The target is a DUF2203 domain-containing protein from Chloroflexota, and the sequence used may be a single domain of it. The binder, a nanobody, sits against a largely helical site that mixes aliphatic side chains with arginine and glutamine and is bordered by a short strand.

Target sequence: MTRFYGIDEANEALPDVERILLDLRDQRAELIRLRDAVLAASRGSGSNGSAEQDAPPGDPDAEAPTTGDPDARNPEAAAARRLMRLRMQGLIDQMQAGVTRLVERDVTLREIEAGLIDFPALASGRQIWLCWRLGESDIEWWHELDEGFAGRRRLTDLT

Starting nanobody: QVQLVESGGGLVQPGGSLRLSCAASGFPIIAYAMGWFRQDPGKEREFVAALDGWLSDTAYADSVKGRFTISRDNAKNTLYLQMNNPKPEDTAVYYCARWRSLGGLLRPDDYAYWGQGTQVTVSS

The predicted pose of the binder on its target:
Amino acid sequence: MTRFYGIDEANEALPDVERILLDLRDQRAELIRLRDAVLAASRGSGSNGSAEQDAPPGDPDAEAPTTGDPDARNPEAAAARRLMRLRMQGLIDQMQAGVTRLVERDVTLREIEAGLIDFPALASGRQIWLCWRLGESDIEWWHELDEGFAGRRRLTDLT
Amino acid sequence: QVQLVESGGGLVQPGGSLRLSCAASGFPIIAYAMGWFRQDPGKEREFVAALDGWLSDTAYADSVKGRFTISRDNAKNTLYLQMNNPKPEDTAVYYCARWRSLGGLLRPDDYAYWGQGTQVTVSS
């Protein structure tokens, strides 16, 4: 059952929600850095001319070991890649926990980088969204269910 | 409660186009990896395409690269598969799936939620 927020309730939730959103944004940024580092290490490995020229499968897990395993030939590089992949998995687990905390509060995440969320609320006999983004103070914006951030209006216009 | 509902399947001519939709509820799709799979009767499900909302990455099976496009609409919480130039071998039931999100890797055994599927039939 979806809970609905009053403006005061939404404002009381903001400190916890803001911390979750800041963590998600930082975790995503770190995840991207780690992915890029893994990809760069993989390309450096492929330049030695050692005949592992098979294209990766179309699977997003593109670095699956193959016959003639390069990990066996360079154990330090293989260990470094394993560590980076473990760190990536840990970040993904943390991000999942953060998303779960928002869902449990009935807070809808719209954009991770901008930290954009909506709180479900009732006004004038209908459901609306109270809209908030990282960097804003208290709740000041709302929009209709079928509108998004671009259509949001100030609370003083709510009838 | 997590729910995935596919739609948009049907009969299409070779070389035509069709767009599949997956309406998601109970979670924000921007925060998850999601994808499309397909299944012929009596066979295992086959990966088709995936979209990672966290990394803004896409992946495609070799058999559909250049013909199919995965996309999403965050405001509608909906995932799409645009099927251009379909071939008779693309005939299958197409399923929408959400990953459990372990590791951020796209593997068949990491899928936690599935839709009921939508039939696509490419004639002749």

Residues are numbered sequentially along each chain, not by an antibody scheme. Initially, the binder's CDR1 lies against target Val99 and the strand around Leu109, while CDR2 reaches the helices carrying target Arg28, Arg35 and Gln96. All structures and binding outcomes here are computed, not measured. Each mutant is built on, and compared with, the baseline, the best design up to that point.

## Mutant 1: W54F/L106G

Binder Trp54, in CDR2, packs against target Ile92, Met95, Gln96 and Ile112 and makes a backbone hydrogen bond to Arg28. Leu106, in CDR3, has no stable contact. W54F/L106G leaves the nanobody a much stronger predicted binder and becomes the baseline. The pose shifts, and Phe54 keeps the old contacts while adding target Val99; Gly106 makes no lasting contact. The smaller ring may fit this mostly hydrophobic patch better, although the two mutations cannot be separated.

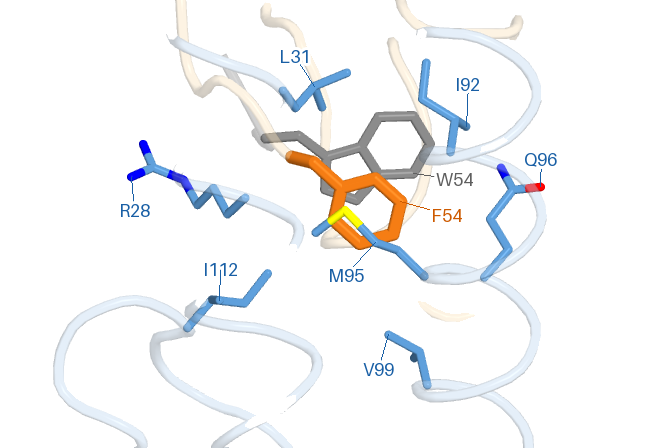
W54F, with the old side chain in gray, the new one in orange and target residues, including Arg28, Ile92, Met95, Gln96 and Val99, in blue. The close-ups each come from a single predicted structure, whose polar contacts are dashed; some don't hold up in repeat predictions, and the text doesn't count them.

## Mutant 2: I30M/D57N/L102S

Binder Ile30 (CDR1) rests on target Leu109 and Ile112, Asp57 (CDR2) forms a salt bridge with target Arg35, and Leu102 (CDR3) lies against target Gln89. Judged against the baseline, I30M/D57N/L102S confers diminished predicted binding. Met30 keeps its partners, but Asn57 offers Arg35 only a hydrogen bond and Ser102 disengages. The pose moves, and binder framework residue Asn74 loses its hydrogen bond to the target Arg110 backbone. Any of these losses could contribute.

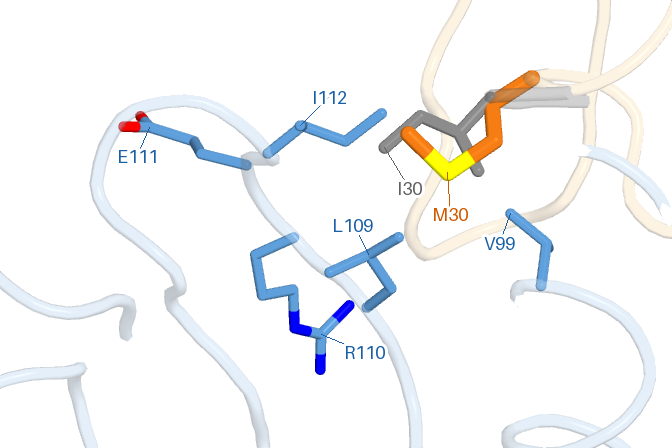
I30M beside target Val99, Leu109, Arg110 and Ile112.

## Mutant 3: Y32Q/L55V

Binder Tyr32 (CDR1) packs against target Gln96, and Leu55 (CDR2) against target Leu31, Ile32 and Arg35. Modelling places Y32Q/L55V far below the baseline. Gln32 only grazes Gln96, Val55 no longer reaches Arg35, and the pose shifts with loss of the binder's Asn74 hydrogen bond. Both side chains are smaller, so reduced packing is a likely cause.

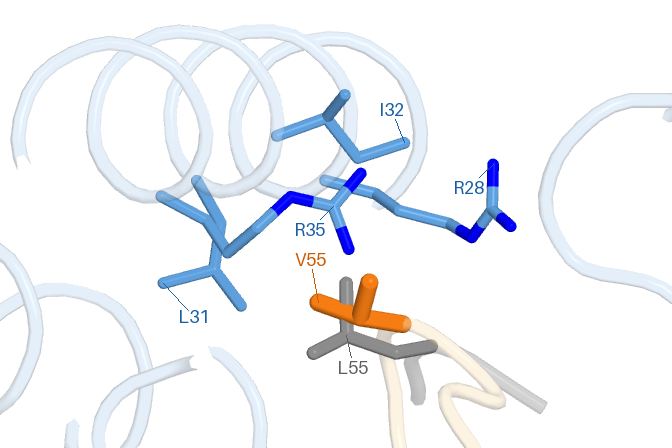
L55V beside target Arg28, Leu31, Ile32 and Arg35.

## Mutant 4: P28Y

Binder Pro28, in CDR1, contacts target Val99 and Val103. P28Y leaves the nanobody a much weaker predicted binder. Tyr28 touches the same valines, so the contacts do not explain the drop. The pose changes, perhaps to accommodate the bulky ring.

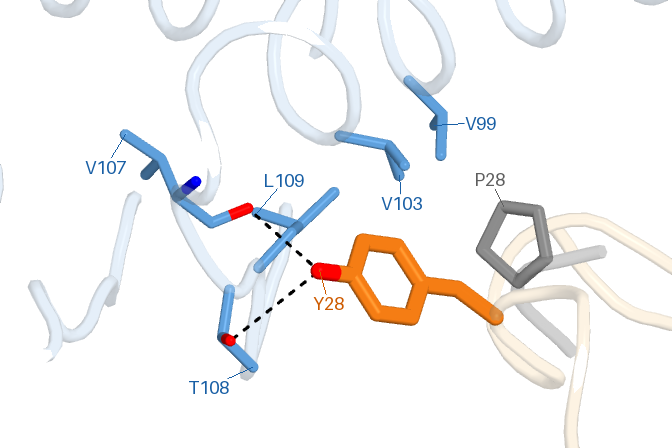
P28Y near target Val99, Val103 and Leu109.

## Mutant 5: I29V

Binder Ile29, in CDR1, has no persistent target contact. I29V confers essentially no change in predicted binding, and Ile29 is retained. Val29 also stays clear of the target despite a shift in pose, consistent with a conservative change outside the interface.

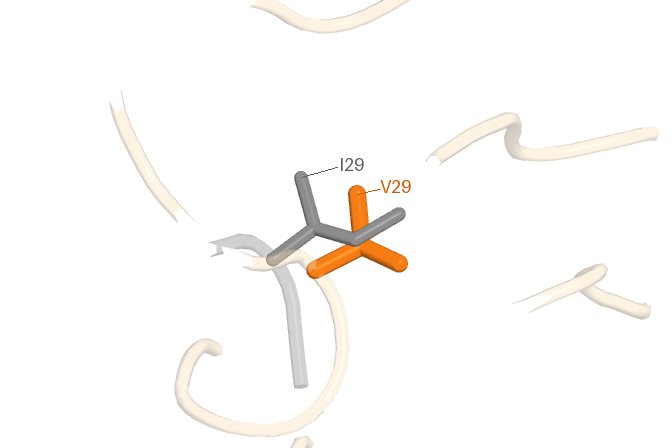
I29V, with no target residue close enough to be drawn.

## Mutant 6: G104V

Binder Gly104, in CDR3, does not consistently touch the target. The prediction places G104V about level with the baseline, which is unchanged. The pose moves, but the added valine side chain finds no stable partner.

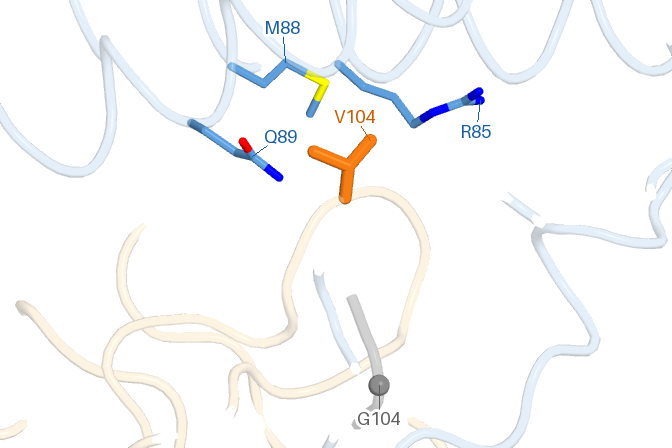
G104V near target Arg85, Met88 and Gln89, with the old binder laid onto the new pose.

## Mutant 7: W99L

Binder Trp99, in CDR3, likewise lacks a stable target contact. W99L leaves the nanobody a stronger predicted binder and is carried forward. Leu99 does not engage the target either, so direct contacts cannot account for the gain. The pose shifts, and the smaller side chain may act indirectly through loop shape.

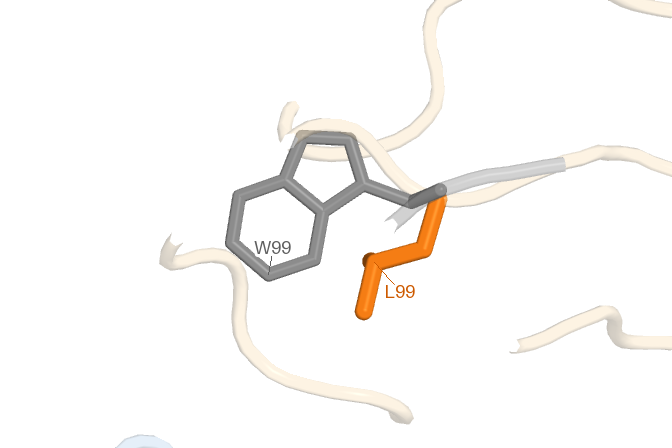
W99L, with no target residue within drawing range.

## Mutant 8: L102P

Binder Leu102 packs against target Gln89. Relative to the baseline, L102P confers diminished predicted binding. Pro102 contacts target Gln96 instead, and binder Ala31 loses both its backbone hydrogen bond to Gln96 and its packing on target Val99. A new backbone hydrogen bond from binder Ala75 to target Arg110 apparently does not compensate. Proline may reshape CDR3 in a way that disturbs CDR1.

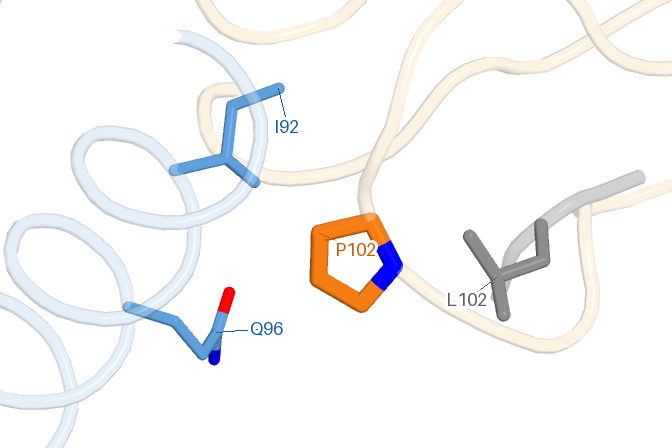
L102P near target Ile92 and Gln96, with the old binder superposed on the new pose.

## Mutant 9: I30V/D57Q/L102I

Binder Ile30 contacts target Leu109 and Ile112, Asp57 pairs with target Arg35, and Leu102 meets target Gln89. Modelling places I30V/D57Q/L102I far below the baseline. Val30 trades Ile112 for target Val99, Gln57 reduces the salt bridge to a hydrogen bond, and Ile102 merely brushes target Asp61 and Gln89. Binder Asn74 gains a hydrogen bond to the Leu109 backbone. As in mutant 2, losing the charge at position 57 is a plausible contributor, but it is not isolated.

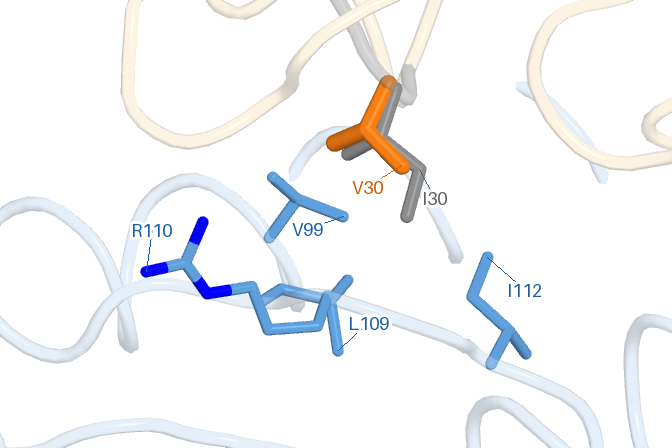
I30V beside target Val99, Leu109, Arg110 and Ile112.

## Mutant 10: Y32N

Binder Tyr32 lies against target Gln96. Y32N leaves the nanobody a weaker predicted binder. Asn32 hardly reaches Gln96, much like Gln32 in mutant 3. This single mutation suggests that the broad aromatic ring supplies packing that a small amide cannot.

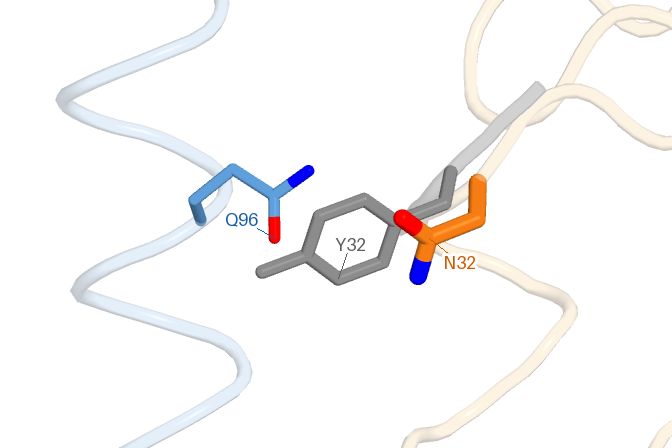
Y32N beside target Gln96.

## Mutant 11: G106S

Binder Gly106 makes only marginal contact with target Pro57. G106S confers no appreciable change in predicted binding, so glycine stays. Ser106 has no stable partner, while binder Ala75 gains a backbone hydrogen bond to target Arg110. Position 106 appears not to require glycine.

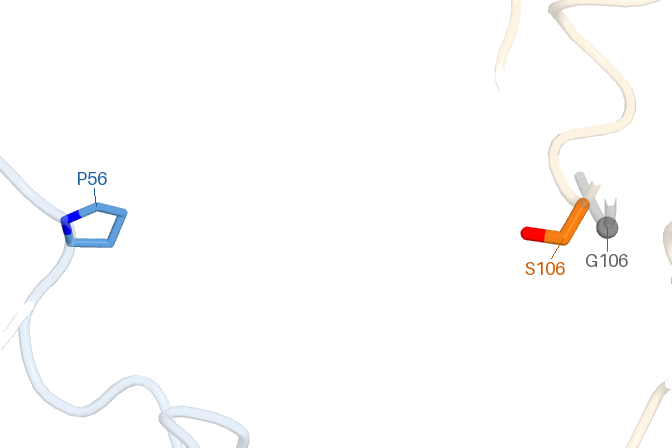
G106S near target Pro56.

## Mutant 12: L55F/L102I/G104S

Binder Leu55 packs against target Leu31, Ile32 and Arg35, here with a backbone hydrogen bond to Arg28. Leu102 contacts target Gln89, and Gly104 skims target Pro57, Gly58 and Asp59. The prediction places L55F/L102I/G104S about level with the baseline, and it is not adopted. Phe55 preserves the leucine's contacts, while Ile102 only grazes Gln89 and Ser104 brushes target Asp59 and Ala62. Unless effects cancel, all three are tolerated, which points to positions 30 and 57 as the likelier problem in mutant 9.

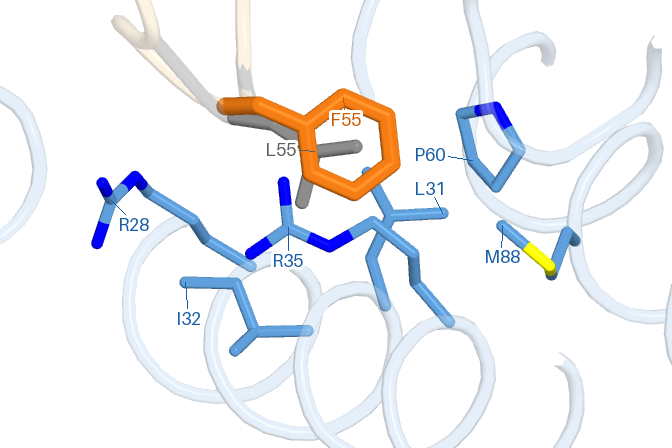
L55F beside target Arg28, Leu31, Ile32 and Arg35.

## Mutant 13: L55W

Binder Leu55 occupies the patch formed by target Leu31, Ile32 and Arg35 and bonds through its backbone to Arg28. L55W leaves the nanobody a weaker predicted binder. Trp55 keeps these contacts, adds a hydrogen bond to the Leu31 backbone and reaches target Met88 and Ile92; binder Leu102 also gains Ile92. The added contacts do not explain the decline, though the indole may be too large to fit comfortably.

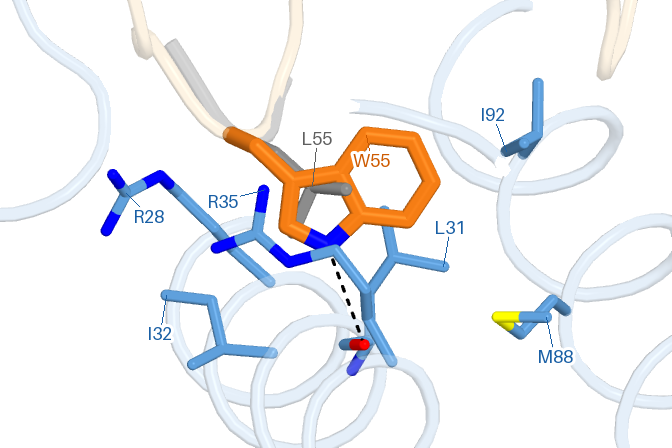
L55W among target Leu31, Ile32, Arg35, Met88 and Ile92.

## Mutant 14: P28K/I29V/L105Y

Binder Pro28 rests on target Val99 and Val103, Ile29 has no stable contact, and Leu105 (CDR3) packs against target Pro57. Judged against the baseline, P28K/I29V/L105Y confers improved predicted binding, and all three mutations are carried forward. Lys28 keeps both valine contacts, plausibly through its flexible aliphatic stem, while Val29 and Tyr105 have no steady partner. I29V alone was neutral on an earlier baseline, hinting at position 28 or 105, but the contacts do not reveal the source of the gain.

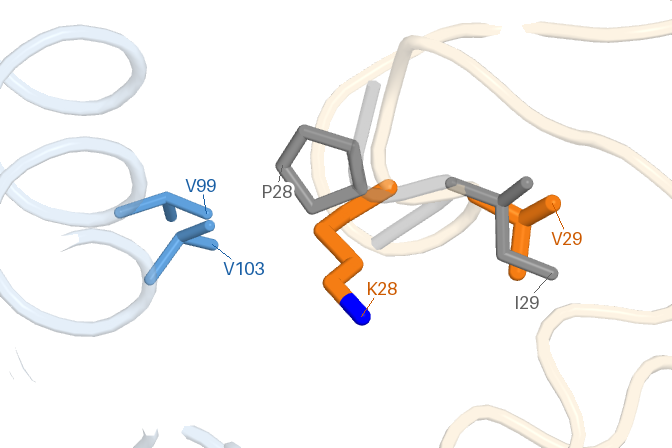
P28K and I29V, with target Val99 and Val103.

## Mutant 15: L55Q

Binder Leu55 again lies against target Leu31, Ile32 and Arg35. Modelling places L55Q far below the baseline. Gln55 retains Leu31 and Ile32 and makes a backbone hydrogen bond to target Arg28, but loses its packing on Arg35. A polar amide is probably a poor match for this aliphatic surface.

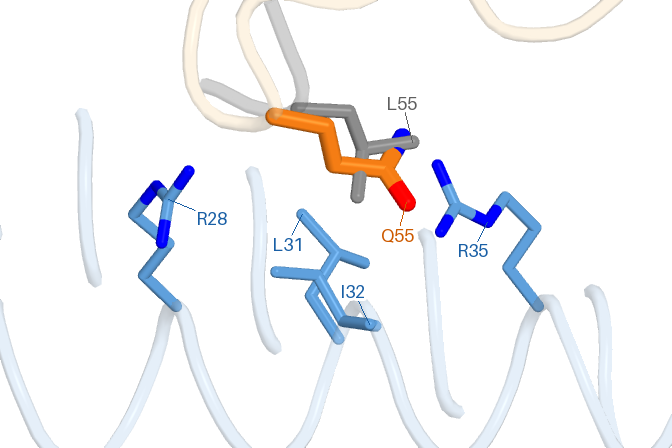
L55Q beside target Arg28, Leu31, Ile32 and Arg35.

## Mutant 16: L55A

The same binder leucine spans target Leu31, Ile32 and Arg35. L55A leaves the nanobody a much weaker predicted binder. Ala55 packs only against Ile32, with a backbone hydrogen bond to target Arg28. As the pose shifts, binder Lys28 leaves target Val99 and Val103, and binder Ala31 exchanges its hydrogen bond to target Gln96 for packing. Binder Asp52 gains a salt bridge to Arg35. A methyl group seems too small to fill the patch and hold the binder in place.

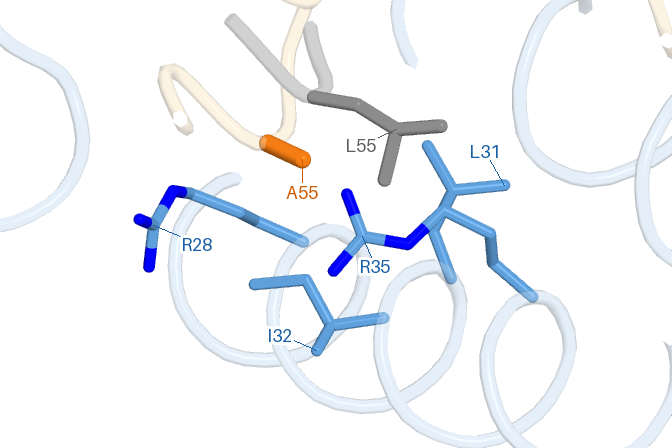
L55A beside target Arg28, Leu31, Ile32 and Arg35.

## Mutant 17: I30F/S56P/Y105F

Binder Ile30 contacts target Leu109 and Ile112, Ser56 (CDR2) grazes target Arg28, and Tyr105 has no stable partner. I30F/S56P/Y105F confers diminished predicted binding relative to the baseline. Phe30 swaps Ile112 for target Val99, while contacts at positions 56 and 105 are unchanged. The pose moves, and binder Asn74 loses its hydrogen bond to the target Arg110 backbone. The ring may fit poorly beside the strand, or proline may constrain CDR2; neither is tested alone.

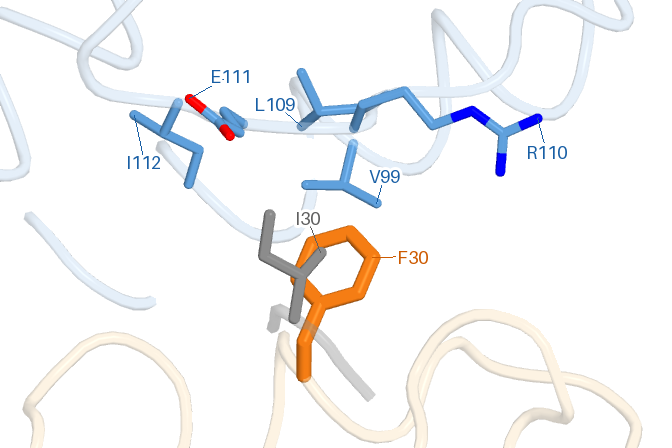
I30F beside target Val99, Leu109, Arg110 and Ile112.

## Final design and target preferences

The best design is mutant 14, which carries P28K/I29V/W54F/W99L/L105Y/L106G. Its modelled interface is confident, and its predicted binding is far better than that of the starting nanobody.

Final sequence: QVQLVESGGGLVQPGGSLRLSCAASGFKVIAYAMGWFRQDPGKEREFVAALDGFLSDTAYADSVKGRFTISRDNAKNTLYLQMNNPKPEDTAVYYCARLRSLGGYGRPDDYAYWGQGTQVTVSS

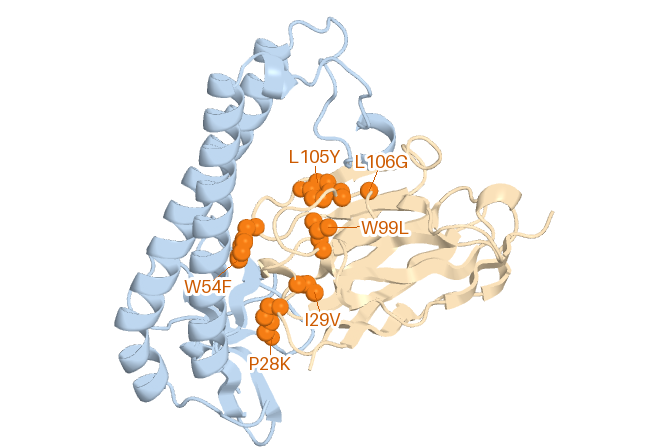
The final complex, with the target in pale blue, the binder in pale orange and side chains that differ from the start as orange spheres.

The predictions favor a hydrophobic CDR2 anchor. Binder Phe54 covers target Ile92, Met95, Gln96, Val99 and Ile112, while position 55 needs a medium to large nonpolar side chain against target Leu31, Ile32 and Arg35. Leucine suits it, and phenylalanine appears tolerated. Binder Asp57 supplies a negative charge opposite Arg35, and both mutants that neutralize it fare worse, though each carries other mutations.

In CDR1, the models favor Tyr32 against target Gln96, with Ala31 hydrogen bonding to the same residue, and lysine or proline at position 28 over target Val99 and Val103. Ile30 is the safest choice against target Leu109 and Ile112, although its replacements are tested only in combination. Binder Asn74 and Ala75 extend the interface to target Arg110. In CDR3, Leu102 packs against target Met88, Gln89 and Ile92, and Arg107 against target Pro60. Leucine is preferred to tryptophan at binder position 99 despite making no direct contact, while positions 29, 104 and 106 accept modest changes.

The predictions disfavor alanine, glutamine or tryptophan at binder position 55, tyrosine at 28, a small amide at 32 and proline at 102. They reward side chains that fit their patch, and extra bulk or added contacts alone are not enough.